Engineer: The target is a bacterial CoA-binding domain-containing protein: MNFFFEPKGIAVVGATPEPYTGGRFLVSNLTLGYNGPIYPVNPKYNEVLGLKCYPRVSDIEGPLDLALIFVPAQAVPQVLEDCITKGVCGAIVESSGFAEVGPKGKALQDQCLDIARKGRLRIWGPNCMGFIDTSRES

The starting binder is: SEEEEREERKEVRRLLKMVKFVLKINKKSAKEMAKYIREVIKEIKDKKDRKELEKELERIEKENKKMLDKMEKKVEKEMKEYS

Predicted structure:
Amino acid sequence: MNFFFEPKGIAVVGATPEPYTGGRFLVSNLTLGYNGPIYPVNPKYNEVLGLKCYPRVSDIEGPLDLALIFVPAQAVPQVLEDCITKGVCGAIVESSGFAEVGPKGKALQDQCLDIARKGRLRIWGPNCMGFIDTSRES
Amino acid sequence: SEEEEREERKEVRRLLKMVKFVLKINKKSAKEMAKYIREVIKEIKDKKDRKELEKELERIEKENKKMLDKMEKKVEKEMKEYS
Repeated sequence: MNFFFEPKGIAVVGATPEPYTGGRFLVSNLTLGYNGPIYPVNPKYNEVLGLKCYPRVSDIEGPLDLALIFVPAQAVPQVLEDCITKGVCGAIVESSGFAEVGPKGKALQDQCLDIARKGRLRIWGPNCMGFIDTSRES
Repeated sequence: SEEEEREERKEVRRLLKMVKFVLKINKKSAKEMAKYIREVIKEIKDKKDRKELEKELERIEKENKKMLDKMEKKVEKEMKEYS
């Protein structure tokens, strides 16, 4: 069945109700193409497109496999910590502003990788980096 | 251990399937957003402004398509490696 490869629940971190934004279109298209629970995460809002919006990933109650991370790069480290606390299966880092923008972005990327490894959080990305092996304890 | 490695590969494969699913949604969202922005640009009366924005939108679309295609190829490669 197609449902076995789909997430059991998706957090959309950086979702917004603001028109003409990628975060709104992403939530809208998930609603049309995905039948599981969708959890917008943004501390500025109580609701996004009719869905309850949570301040942090760790506040979500319900089945949750996957976090889609769409916030500015500076906010990503804390989001990863929240994901580790919540125990999500994996995170997809869709944000930009990492190694591709220079030394400060590289440092931020290294911080995120260290957090994910220490917390054994599986991540994909950012920027076509693919799967980051976090299974080893070191 | 070999058992731990097998279980890890299974979980990575599940993550990769979820990434592939999300990439399909992202490609649809990007196309819809570009279509909407193009309609807004058509309502701009100043020809110079309209041409500038159309050019910028085309540039952004090309870069986004490149990124999404690279991500898709990477996911497919990784799915073969972890199969």

Analyst: All structures and binding changes here are computed predictions, not measurements.

Engineer: The first mutant swaps the binder's L16F and E78L. L16 grazes target W124, while E78 hydrogen-bonds to W124 and the backbone of target F131. What happens?

Analyst: Computed binding goes down, and no reliable pose emerges. Crowding by phenylalanine or loss of the hydrogen bonds could be responsible.

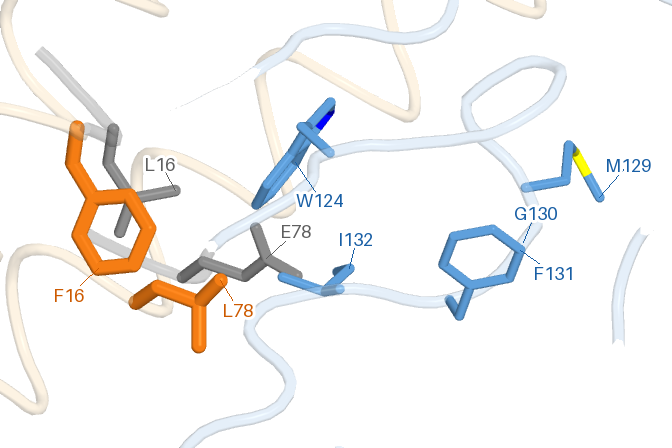
E78L and L16F near target W124 and F131, with old side chains gray, new ones orange and target residues blue. In every panel, a dashed line is a polar contact in that particular model; the text goes by what most predictions agree on, which may be fewer bonds.

Engineer: What about I25K, K28R, E32V and M33L? Binder I25, K28 and E32 all meet target N29, and M33 rests against target T21, G22 and F25.

Analyst: This mutant is predicted to bind more weakly, and its placement is uncertain. Lysine may be a poor substitute where I25 also touches the target's nonpolar L30, but any of the swaps could contribute.

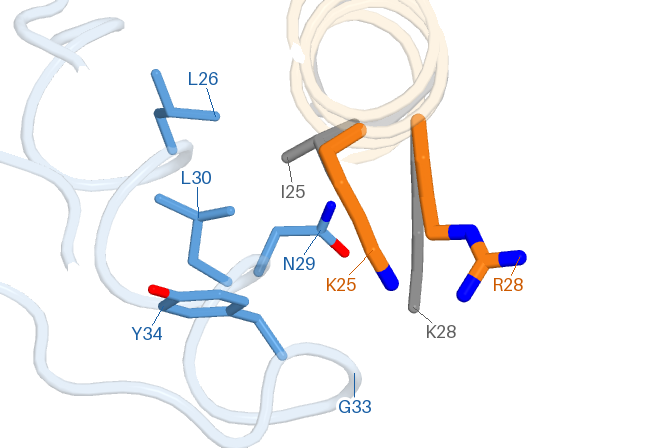
I25K and K28R beside target N29 and L30.

Engineer: And F21L with E32L? F21 lies against target Y34, and E32 hydrogen-bonds to target N29.

Analyst: Computed binding drops, with no dependable structure to explain it. Leucine at 32 cannot make that hydrogen bond, which may matter.

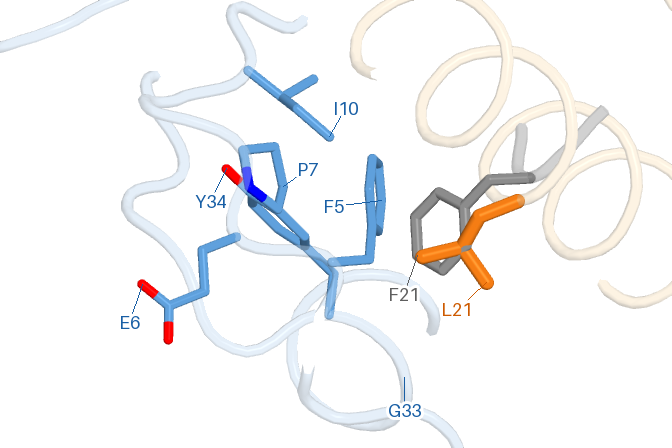
F21L near target P7 and Y34.

Engineer: Suppose F21A comes with V22R? F21 touches target Y34, and V22 sits on the target's strand residues L68 and I92.

Analyst: Computed binding falls sharply. The pose is unresolved, but arginine probably forces a charge onto a hydrophobic patch while alanine gives up nonpolar surface.

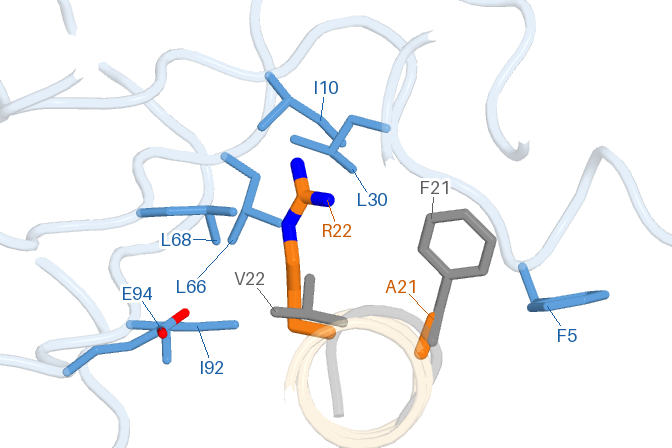
V22R and F21A laid onto the parent's pose, near target L66, L68 and I92.

Engineer: How about F21M and E32D, again changing the partners of target Y34 and N29?

Analyst: Computed binding goes up, and this becomes the parent sequence. M21 touches target P7, and D32 keeps the N29 hydrogen bond while meeting target F25, though binder Y36 loses its bond to target Y20. Both swaps preserve chemical character, and either may improve the fit.

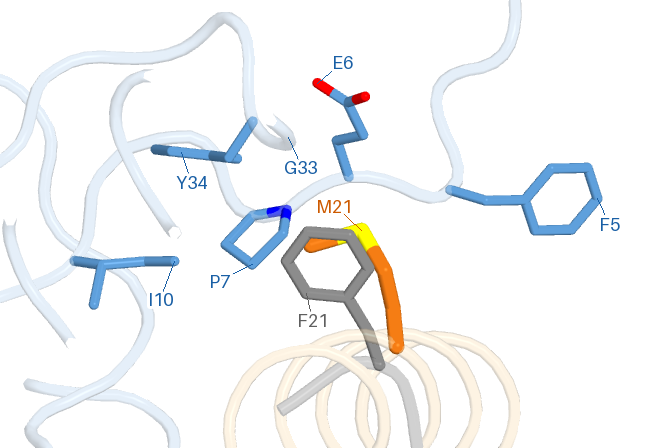
F21M with target P7 and Y34.

Engineer: Next come L15M, L16S, K28E and S29T. Both leucines touch target W124, with L15 also on target C89 and R122. K28 and S29 hydrogen-bond to target N29.

Analyst: It is predicted to bind far more weakly. The binder shifts, M15 loses R122, S16 has no lasting contact, and E28 only brushes N29. T29 keeps serine's contacts, so the other swaps look more suspect.

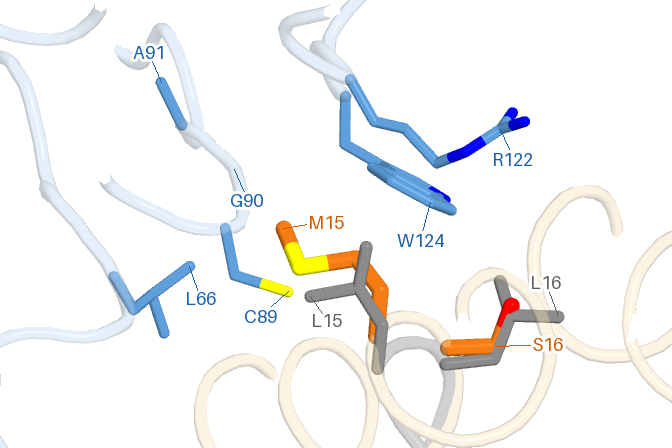
L15M and L16S near target C89, R122 and W124.

Engineer: What if S29T is paired with L15F? L15 lies among target C89, R122 and W124, and S29 meets target F25, L26 and N29.

Analyst: The pair is predicted to bind more tightly and is carried forward. F15 nestles among target L66, G90, A91, I92, R122, I123, W124 and F131, while T29 keeps the same partners. The ring probably fills a hydrophobic pocket more fully, although its effect is not isolated.

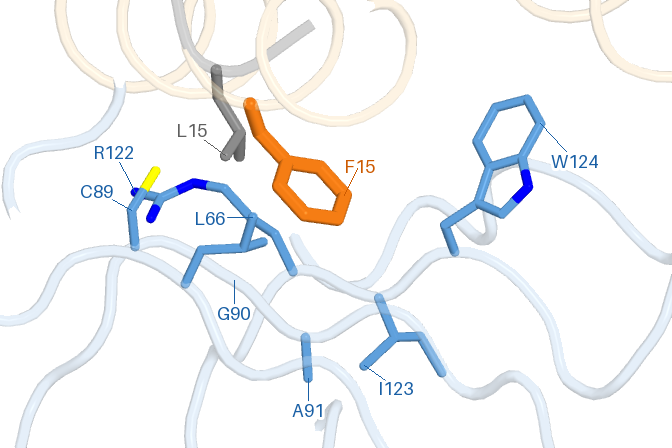
L15F among target L66, G90, R122 and W124.

Engineer: Take Y36E and E78L. Y36 leans on target Y20 and F25, and E78 now rests on target F131.

Analyst: Computed binding is essentially unchanged, so the parent sequence stays. E36 keeps both aromatic neighbours, and L78 adds target W124, while a few contacts elsewhere disappear. Neither old side chain seems essential here.

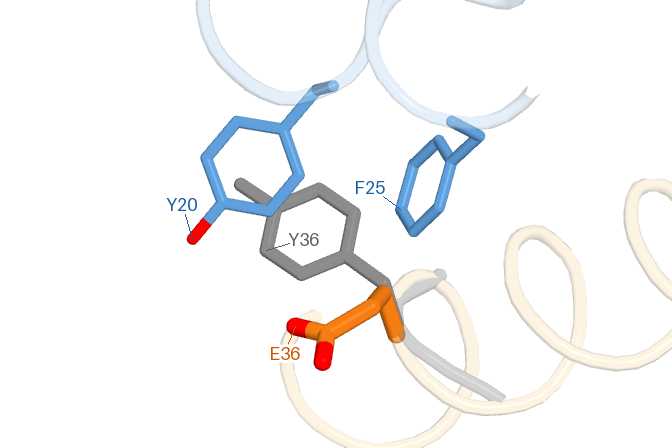
Y36E beside target Y20 and F25.

Engineer: What do F15K and K74R do? F15 occupies that pocket, and K74 touches target W124 and hydrogen-bonds to the backbone of target C128.

Analyst: They send computed binding down steeply, leaving no credible pose. Burying lysine's charge in place of the ring is the likeliest cost.

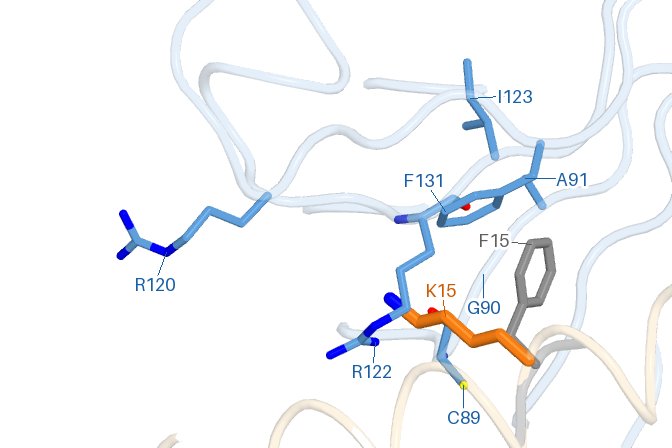
F15K overlaid on the parent's pose, near target G90, R122 and F131.

Engineer: And N26S with Y82T? N26 hydrogen-bonds to target E94, and Y82 lies on target F131 and bonds to target D133.

Analyst: Weaker binding is predicted. S26 hardly reaches E94, and T82 makes no stable contact. Both replacements can hydrogen-bond but appear too short.

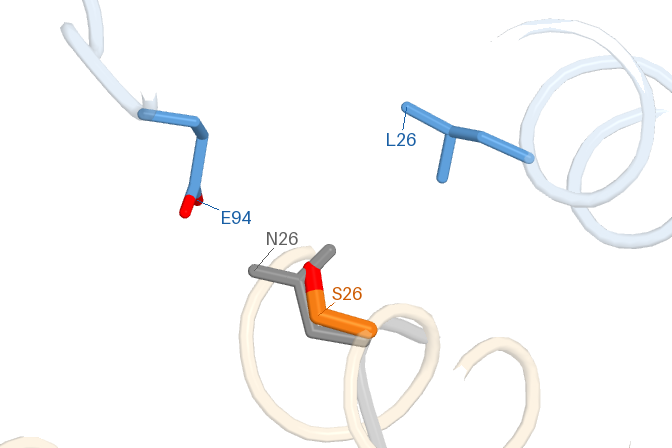
N26S near target L26 and E94.

Engineer: Consider R14W and V22F. R14 forms a salt bridge with target D65, and V22 contacts target L68 and I92.

Analyst: Computed binding goes down a long way. W14 touches D65 without the charge pairing. F22 reaches further, to target L26, F70 and E94, but binder M18 and M21 lose contacts. The added bulk may disturb the helix's seating, so more contact need not mean a better fit.

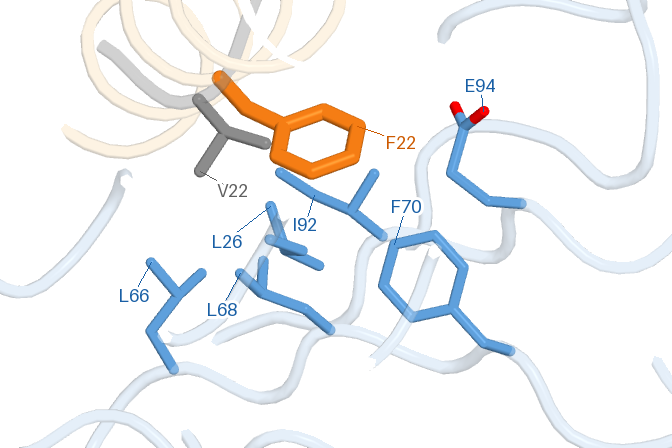
V22F among target L68, F70, I92 and E94.

Engineer: What about R14N, K74E, V75A and Y82E? On the target, D65 pairs with R14, W124 meets K74 and V75, and F131 and D133 meet Y82.

Analyst: The prediction is much weaker binding, without a trustworthy pose. The salt bridge cannot survive, and E82 might repel D133, but the individual costs are unknown.

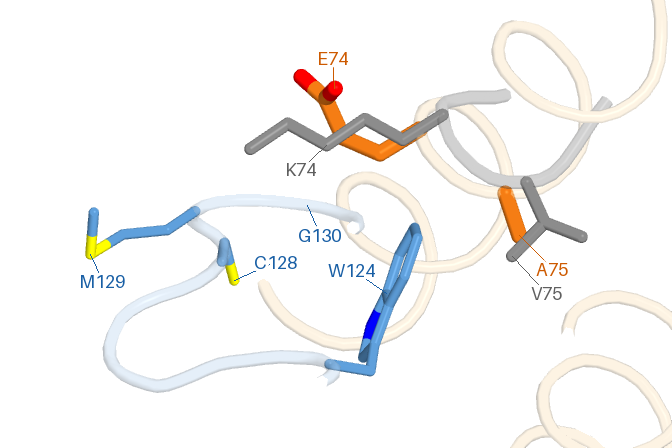
K74E and V75A near target W124 and C128.

Engineer: Now V12I, Y36E, M71Q and V75A. V12 touches target F131, Y36 target Y20 and F25, M71 target C128, and V75 target W124.

Analyst: Computed binding rises, making this the parent sequence. All four positions keep those partners, and Q71 adds a hydrogen bond to W124. Binder R14 also gains a salt bridge with target E6. These polar links may explain the gain, though no single swap can be credited. V75A is evidently tolerable in this company.

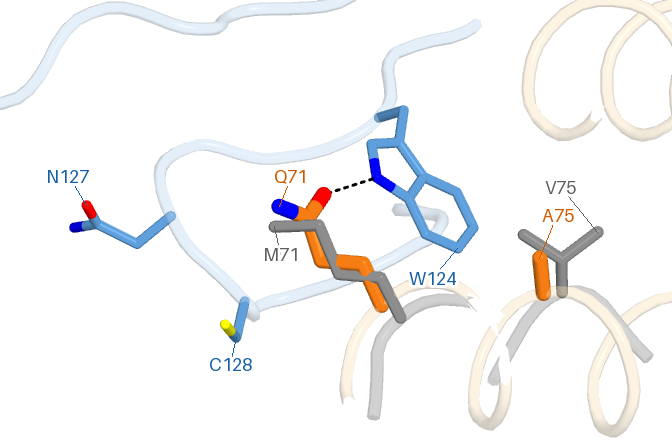
M71Q and V75A beside target W124, N127 and C128.

Engineer: How do M18G and Y82R fare? M18 lies among target P7, D65, L66 and C89, and Y82 still meets target F131 and D133.

Analyst: Computed binding drops heavily. G18 only skims P7 and L66, whereas R82 keeps F131 and forms a salt bridge with D133. That points toward glycine, which removes packing and tends to destabilize helices.

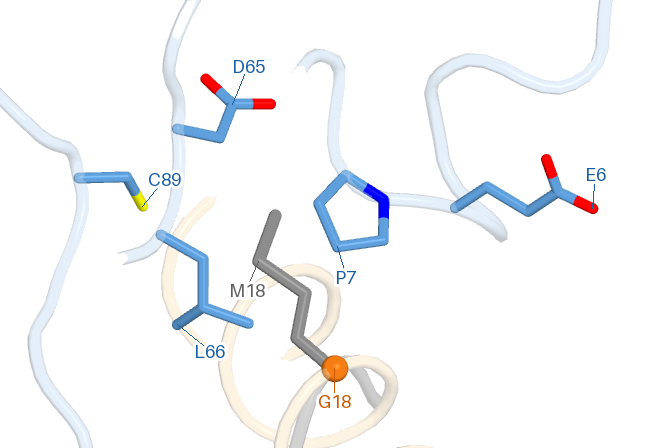
M18G near target P7, D65, L66 and C89.

Engineer: And I12M with Y82D? Both old residues touch target F131, and Y82 bonds to target D133.

Analyst: This mutant is predicted to bind much more weakly and cannot be placed reliably. Aspartate would remove the ring and bring a negative charge toward D133, though methionine may also contribute.

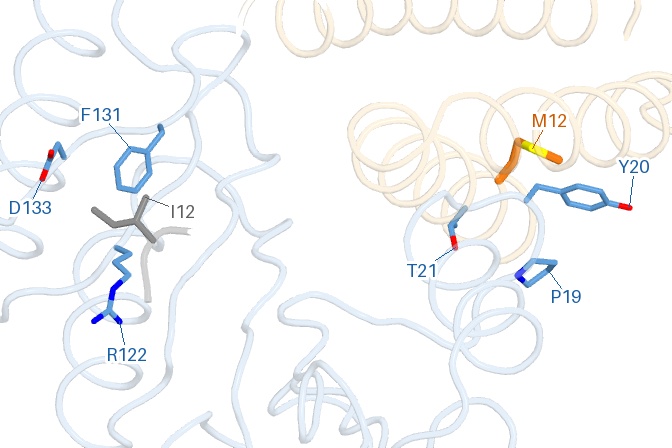
I12M superimposed on the parent's pose, with target R122, F131 and D133.

Engineer: What of E11R, F15W, M18I and K74E? E11 touches target R122, F15 fills the pocket, M18 sits beside it, and K74 bonds to the backbone of target C128.

Analyst: There is a large fall in computed binding. The pose moves, and R11 scarcely meets R122, perhaps through repulsion. W15 loses target F131, I18 loses target D65 and C89, and E74 loses the backbone bond. Tryptophan may be too big, but it is only one suspect.

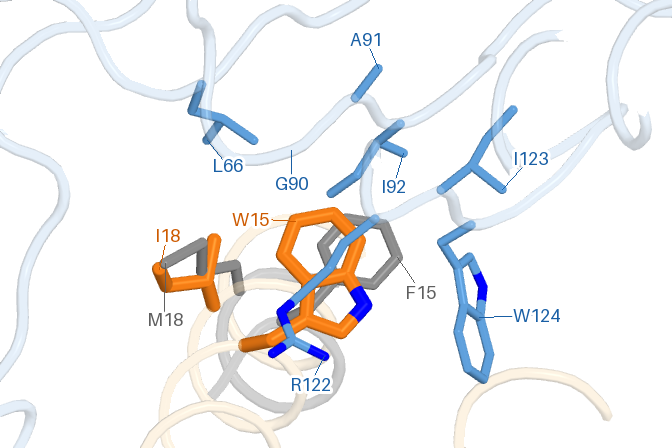
F15W and M18I near target L66, I92 and W124.

Engineer: What happens with R14H and Y82R? R14 pairs with target E6 and D65, and Y82 contacts target F131 and D133.

Analyst: Computed binding goes down greatly, and no clear pose results. Histidine is shorter and mostly neutral, so it probably cannot sustain those salt bridges. Y82R also appears in an earlier steep loss and may share the blame.

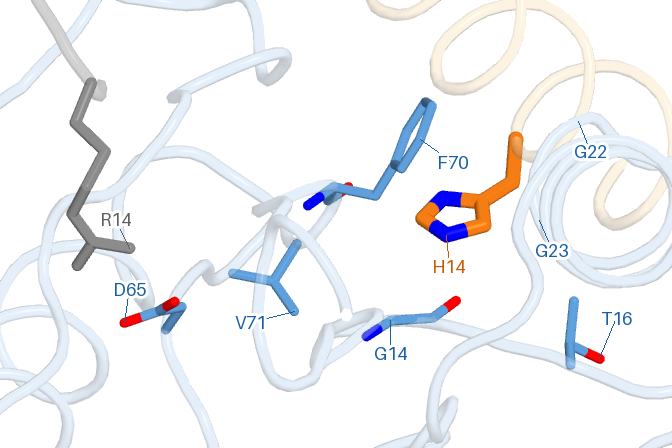
R14H laid onto the parent's pose, with target residues including D65 and F70.

Engineer: Which design comes out best?

Analyst: The one carrying V12I, L15F, F21M, S29T, E32D, Y36E, M71Q and V75A. It has a confidently modelled interface and is predicted to bind far more tightly than the start: SEEEEREERKEIRRFLKMVKMVLKINKKTAKDMAKEIREVIKEIKDKKDRKELEKELERIEKENKKMLDKQEKKAEKEMKEYS

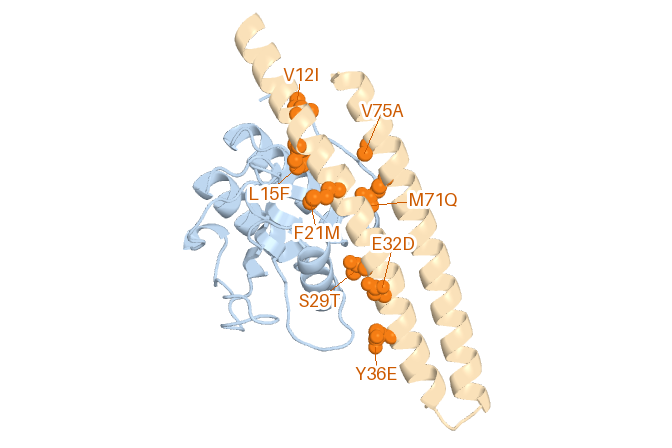
The whole final complex, with the target pale blue, the binder pale orange and side chains that differ from the start as orange spheres.

Engineer: So what does this target want from a binder?

Analyst: The predictions favor a hydrophobic face on the first helix, set against target L66, L68, I92 and W124: phenylalanine at binder position 15, methionine at 18 and a compact valine at 22. Around it they favor polar groups with enough reach, namely R14 for target E6 and D65, N26 for target E94, and hydrogen-bonding residues at 28, 29 and 32 for target N29. On the second helix, they favor Q71 and K74 along the target's W124 and C128 loop, and tyrosine at 82 for target F131 and D133. Binder positions 36, 75 and 78 appear more forgiving.

Because the swaps come in groups, these preferences are inferences. The predictions argue against charge at 15 or 22, extra bulk at 22, glycine at 18, and giving up the arginine at 14 or the tyrosine at 82.